Student: The target is a TraR/DksA family transcriptional regulator from Nocardioides: MTLKPTGAQREYLDELRSELLRAAYQRTQQLTSLSPAGLDEDPVQAAHRASVRRILDQVHEALDRMDAGTYGECVACGRLLALLDLRRRPWVDCCDTCARSSV

The starting nanobody, numbered sequentially: QVQLVESGGGLVQAGGSLRLSCAASGFDFDKDIIGWYRQAPGKQRELVAAIIPGGRIIYADFVKGRFTISRGNAKNTVYLQMNSLSVEDTAVYYCATIILGPNPSADKAYWGQGTQVTVSS

Computed backbone of the complex, before any changes:
């Protein structure tokens, strides 16, 4: 099940795409700085890099879902995500229940 | 092996153009990230433009449509076309890639040697 854009929904999806591209810029810059070829890694730095990489992966996948017309569905259970929740975190692909169970 | 060699820098007057080239190999355009970064004296290195997974292109806000990143047909060259240059664009420009591993601990960033761009007023 996909978001079927109307005029207002299309405008909203364009805003989310812009936010996703902005997030891709920020996370790419952060990841490049955090990914040196070295062994001496601070655990806080390692956790930060992992968080940056995780969000960047989700951004790329969200852009793919927008291109495929499937954006807005929980990838695990198929439930539609609320548009307000997507505005807060446009890269998320699962409802809270499914995300928690993957841990 | 990742190999990154920049060329095309130099001295140019404000309003002018330069085309930077990066001879780049050892990465996967479908999964890895390659881009241009710059560092001015006394400033932190900053992303200018990148090609990210899926072939999508991102630009820094300061580019404002003046620069274009592209790849050559043979996939061994990445370009940065820079138009309408100003003194604020003076920096060392670096080609860099992030080889994305199966998990974040395997991510590796590789950098070229850099090429100087100097914009005179």
């Amino acid at each position: 099940m996909t978001l079927k854009p109307t005029g207002a929904q299309r405008e909203y999806l364009d805003e989310l795409r812009s936010e996703l591209l902005r997030a891709a810029y920020q996370r790419t810059q952060q990841l490049t700085s955090l990914s040196p070829a070295g062994l001496d890694e601070d655990p806080v730095q390692a956790a930060h890099r992992a968080s940056v990489r995780r969000i960047l992966d989700q951004v790329h996948e969200a852009l793919d879902r927008m291109d495929a017309g499937t954006y807005g569905e929980c990838v695990a259970c198929g439930r539609l995500l609320a548009l307000l929740d997507l505005r807060r975190r446009p890269w998320v692909d699962c409802c809270d229940t499914c995300a928690r169970s993957s841990v | 092996q990742v190999q990154l060699v920049e060329s095309g820098g130099g001295l140019v007057q404000a309003g002018g153009s330069l085309r930077l080239s990066c001879a780049a190999s050892g990465f996967d355009f479908d999964k890895d990230i390659i881009g241009w970064y710059r560092q001015a004296p006394g400033k932190q290195r900053e992303l200018v433009a990148a090609i990210i997974p899926g072939g999508r292109i991102i630009y820094a806000d300061f580019v404002k449509g003046r620069f274009t990143i592209s790849r050559g047909n043979a996939k061994n060259t990445v370009y940065l076309q820079m138009n309408s240059l100003s003194v604020e664009d003076t920096a060392v420009y670096y080609c860099a890639t992030i080889i994305l591993g199966p998990n974040p601990s395997a991510d590796k960033a590789y950098w070229g040697q850099g090429t100087q761009v100097t914009v005179s007023s």

All structures and outcomes here are computed predictions, and none is confirmed by experiment.

What does I to W at position 58 do? This CDR2 isoleucine rests against target A24 and Y25.

Tutor: It ranks far worse, and no reliable binding mode emerges. Tryptophan is probably too bulky to fit against this helix.

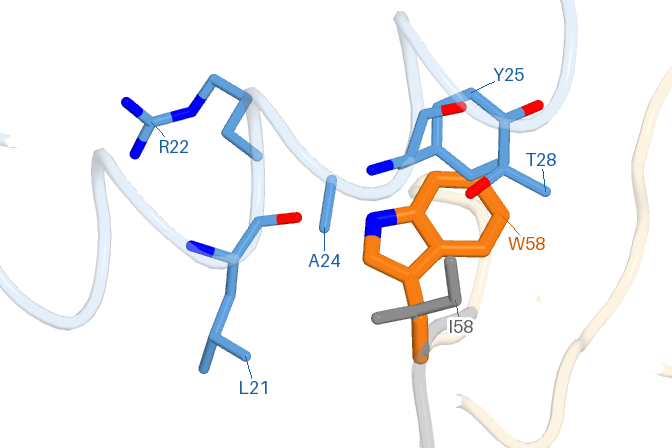
I to W at position 58, overlaid on the parent pose, with the old side chain gray, the new orange, and target residues including A24 and Y25 blue. Throughout, dashed lines are the polar contacts of just the one model drawn; the text follows the consensus of the predictions, so the two can differ.

Student: And I to L at position 33, where CDR1 meets target T28?

Tutor: That is predicted to be severely damaging, leaving no convincing complex. The two residues are the same size, so isoleucine's branching likely matters.

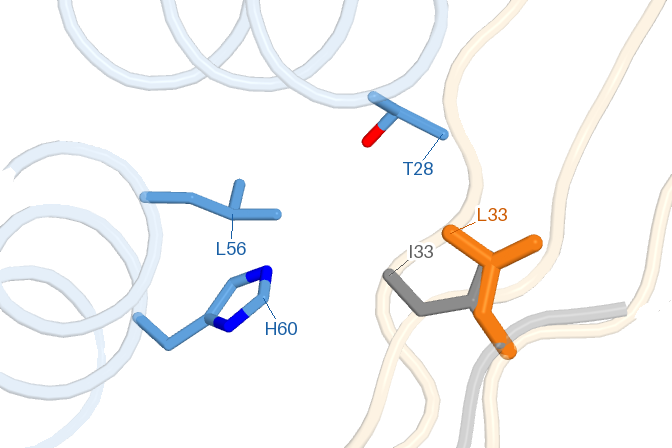
I to L at position 33, overlaid on the parent pose near target T28, L56 and H60.

Student: What about R to Y at position 56 with P to I at position 104? R56 contacts target L63 and forms salt bridges with D64 and D67, while P104 touches target A50 and R53.

Tutor: The pair outperforms the start in silico and becomes the parent sequence. Y56 lies against target H60, L63 and D64 and hydrogen-bonds to D64 and D67, while I104 keeps proline's partners. Tyrosine may help by adding packing and removing repulsion from target R17, though the two mutations' effects cannot be separated.

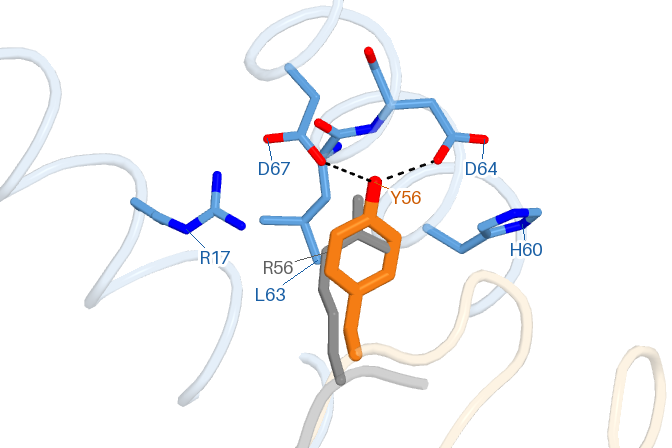
R to Y at position 56, with target R17, H60, L63, D64 and D67.

Student: How does I to L at position 98 fare? This CDR3 residue covers target L31 and T32.

Tutor: It is predicted to be tolerated, ranking about level, and is not kept. Leucine loses T32, while binder G101 gains a backbone hydrogen bond to target R53, perhaps compensating.

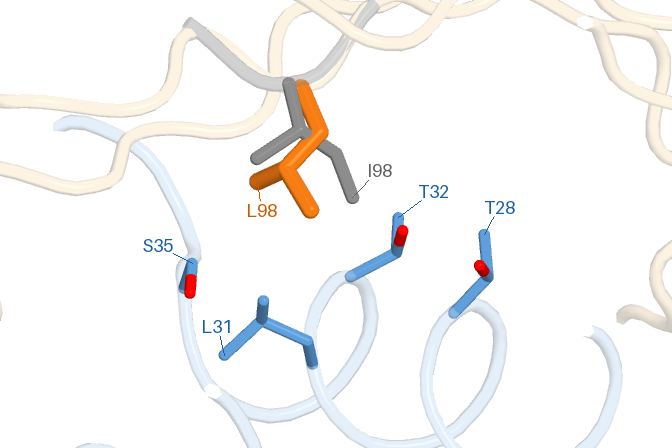
I to L at position 98, with target L31 and T32.

Student: And L to I at position 100 with D to Y at position 107? Both touch target R53, the aspartate through a salt bridge.

Tutor: The design scores about the same, so the parent sequence stays. I100 still meets R53, while Y107 lies against target L31 and R49. That packing may offset the lost salt bridge.

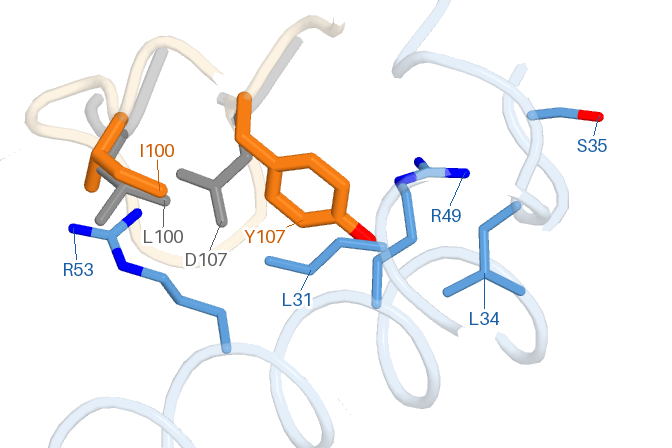
L to I at position 100 and D to Y at position 107, with target L31, R49 and R53.

Student: Take Y to A at position 56 with I to L at position 58. Y56 engages target H60, L63, D64 and D67, and I58 now touches target L21, A24, Y25 and T28.

Tutor: Together they are expected to reduce affinity sharply. Alanine makes no lasting contact, and leucine retains only L21 and A24. Thinning both patches probably explains the drop.

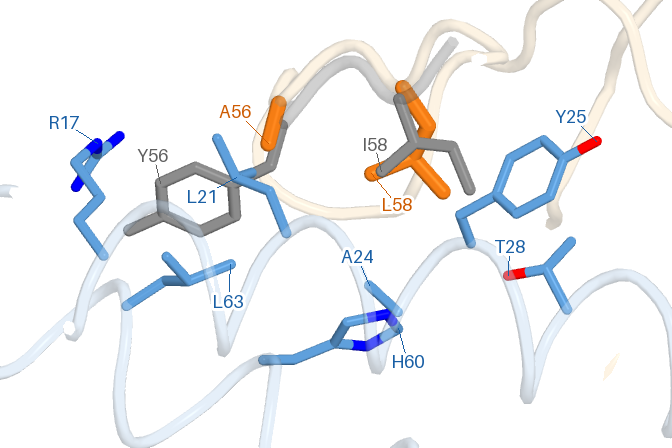
Y to A at position 56 and I to L at position 58, with target L21, A24, Y25, H60 and L63.

Student: What of G to L at position 54 with K to Q at position 108? The originals only graze target H60 and S35, respectively.

Tutor: This scores below the parent sequence. Leucine settles against H60 and glutamine brushes target P36, contacts that don't explain the decline.

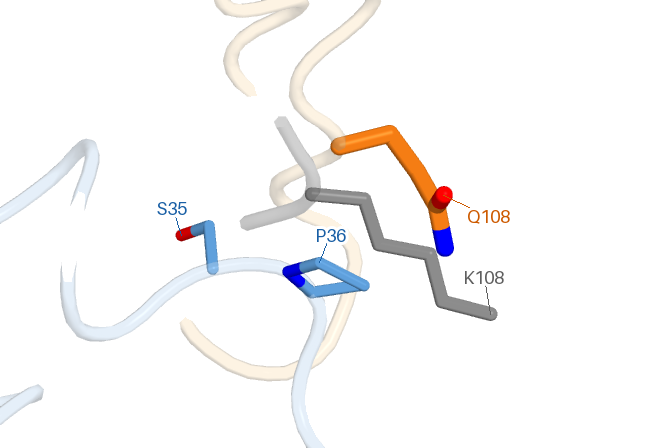
K to Q at position 108, with target S35 and P36.

Student: And I to S at position 52 with I to L at position 98? I52 skims target A24 and T28, while I98 covers target L31 and T32.

Tutor: The design ranks far worse, with no dependable placement on the target. Since L98 alone is tolerated, suspicion falls on serine, which may be too small and polar to support CDR2.

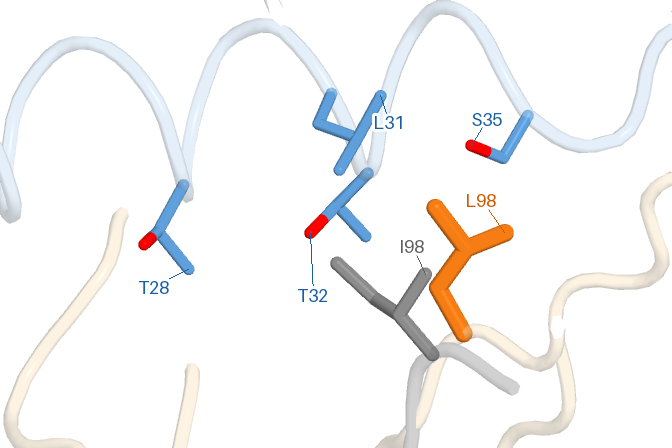
I to L at position 98, overlaid on the parent pose near target L31 and T32.

Student: How about Y to T at position 56 with L to N at position 100? Tyrosine spans the target's H60 to D67 patch, and leucine leans on target R53.

Tutor: They underperform heavily in silico. N100 still meets R53, but T56 only brushes target L21 and L63. Losing tyrosine's contacts is a likely cause, although asparagine may contribute.

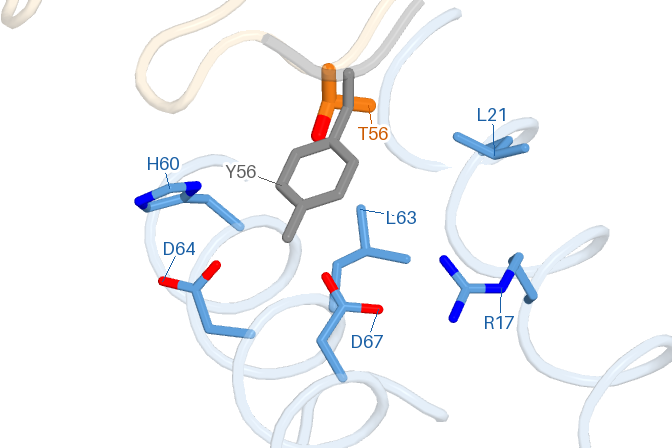
Y to T at position 56, with target L21, H60, L63, D64 and D67.

Student: What follows from I to E at position 58 with I to Y at position 104? I58 sits around target A24 and Y25, and I104 on target A50 and R53.

Tutor: The combination is predicted to be very damaging, and no trustworthy complex forms. Burying a charge against a largely nonpolar patch could be responsible, but the tyrosine's share is unknown.

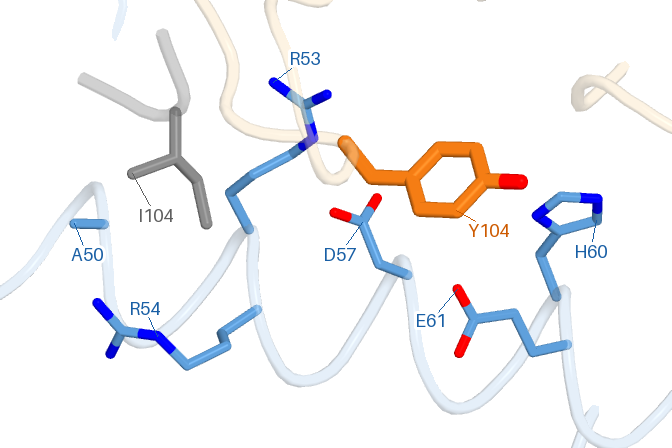
I to Y at position 104, overlaid on the parent pose near target A50, R53 and D57.

Student: Consider Y to V at position 56 with A to F at position 109. Y56 holds the patch around target L63, while A109 hardly reaches target T32 and S35.

Tutor: It scores far below the parent sequence. Valine keeps only L63, and phenylalanine meets target L31 and S35. That added packing apparently cannot replace tyrosine's ring and hydrogen bonds.

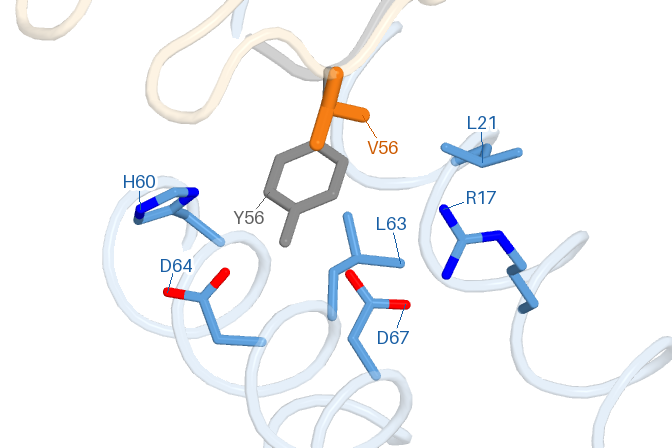
Y to V at position 56, with target H60, L63, D64 and D67.

Student: And I to V at position 52, which lightly touches target A24 and T28?

Tutor: It ranks worse, although valine contacts target H60. As with serine, a smaller side chain may support the loop less well.

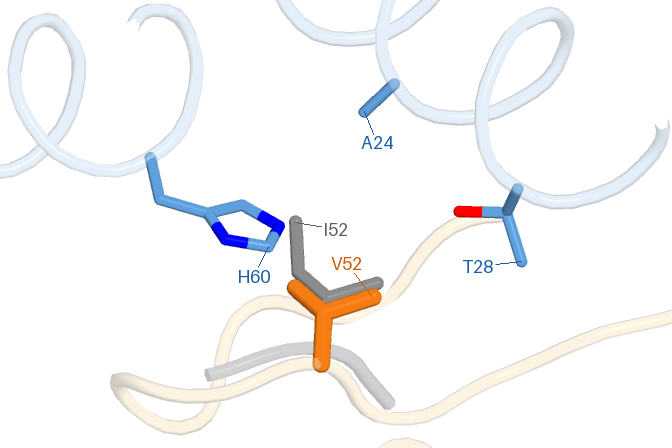
I to V at position 52, with target A24, T28 and H60.

Student: What about I to F at position 58 with L to E at position 100? I58 contacts target L21, A24, Y25 and T28, and L100 contacts target R53.

Tutor: Reduced affinity is expected. Phenylalanine loses L21, and although glutamate forms a salt bridge with R53, binder I104 loses its contact there. The charge pair seemingly fails to repay the lost packing.

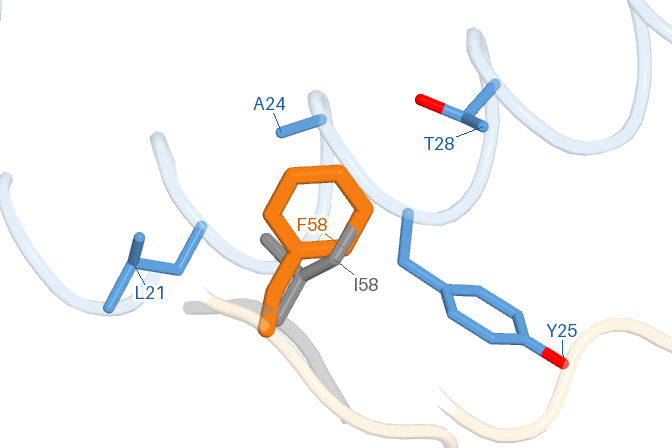
I to F at position 58, with target L21, A24, Y25 and T28.

Student: What does Y to I at position 56 do alone? The tyrosine lies on target H60 and L63 and bonds to D64 and D67.

Tutor: It underperforms in silico. Isoleucine retains H60 and L63 but loses both aspartates, suggesting that nonpolar contact supplies only part of tyrosine's value.

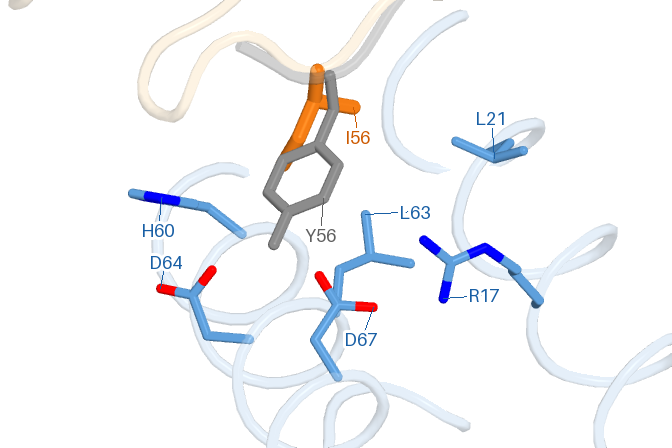
Y to I at position 56, with target H60, L63, D64 and D67.

Student: And D to R at position 107 with A to K at position 109? D107 pairs with target R53, and A109 grazes target T32 and S35.

Tutor: These mutations are predicted to be damaging. Lysine hydrogen-bonds to the target backbone at T32 and L34, but arginine only skims target P36 and A37. Unlike tyrosine earlier, it gives up the salt bridge with little packing in return, which may account for the loss.

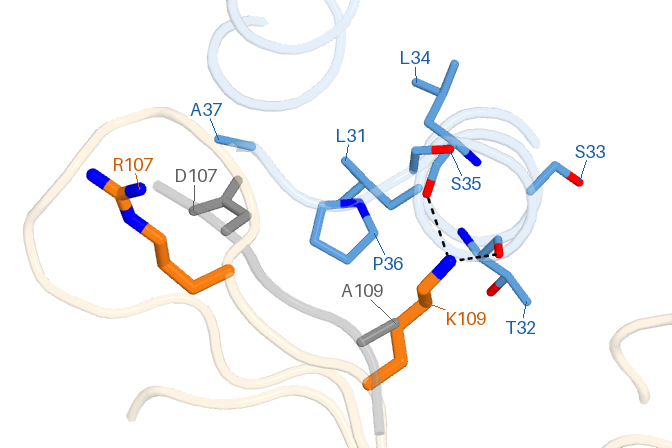
D to R at position 107 and A to K at position 109, with target T32, L34, P36 and A37.

Student: How does I to S at position 98 fare with A to L at position 109? I98 covers target L31 and T32, and A109 sits loosely by target T32 and S35.

Tutor: The design ranks much worse. Leucine reaches T32, but serine holds no stable contact and the nanobody shifts on the target. Position 98 probably needs a sizeable nonpolar side chain.

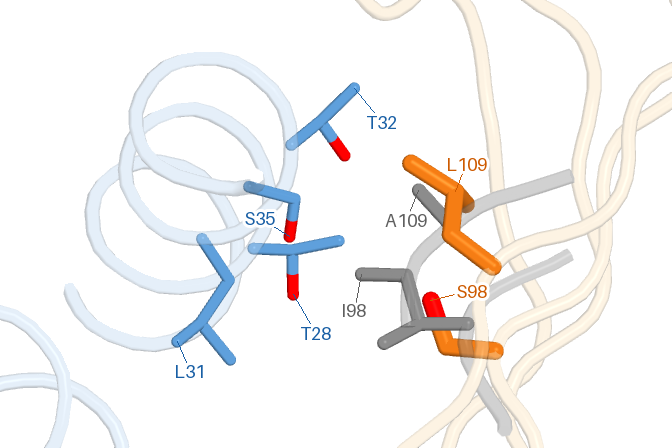
I to S at position 98 and A to L at position 109, with target L31, T32 and S35.

Student: What about G to P at position 101, where glycine just brushes target R53?

Tutor: It is predicted to be advantageous and joins the parent sequence. The backbone of P101 hydrogen-bonds to R53, and that of binder R45 to target Q29, although binder L47 loses its packing against Q29. Proline may stiffen CDR3 in a shape suited to R53.

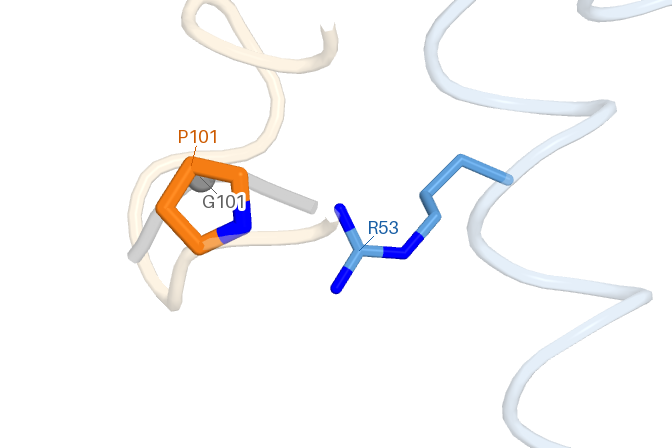
G to P at position 101, with target R53.

Student: Which design ranks best overall?

Tutor: The one combining R to Y at position 56, G to P at position 101 and P to I at position 104. It scores far above the start, with a confidently predicted interface: QVQLVESGGGLVQAGGSLRLSCAASGFDFDKDIIGWYRQAPGKQRELVAAIIPGGYIIYADFVKGRFTISRGNAKNTVYLQMNSLSVEDTAVYYCATIILPPNISADKAYWGQGTQVTVSS

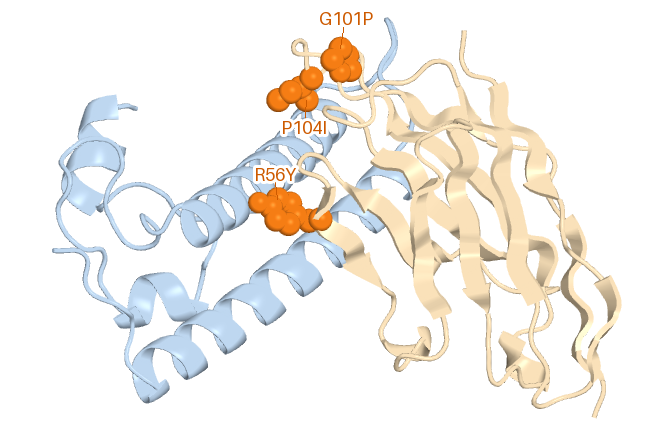
The final complex, with the target pale blue, the binder pale orange and side chains that differ from the start as orange spheres.

Student: So what does this target want from a binder?

Tutor: The predictions favor tyrosine at binder position 56, combining packing on target H60 and L63 with hydrogen bonds to D64 and D67. Along the target helix from L21 to T32, they favor isoleucine at binder positions 33 and 58 and isoleucine or leucine at 98, alongside framework contacts from Y37, L47, A60 and W111. Around target R53, the preferred CDR3 carries L100, P101, I104 and D107, though I100 with Y107 is tolerated.

They argue against shrinking binder positions 52 or 56, and against leucine at 33 or tryptophan at 58. Other replacements at 58, serine at 98 and arginine at 107 also look unfavorable, though that evidence comes only from paired mutations.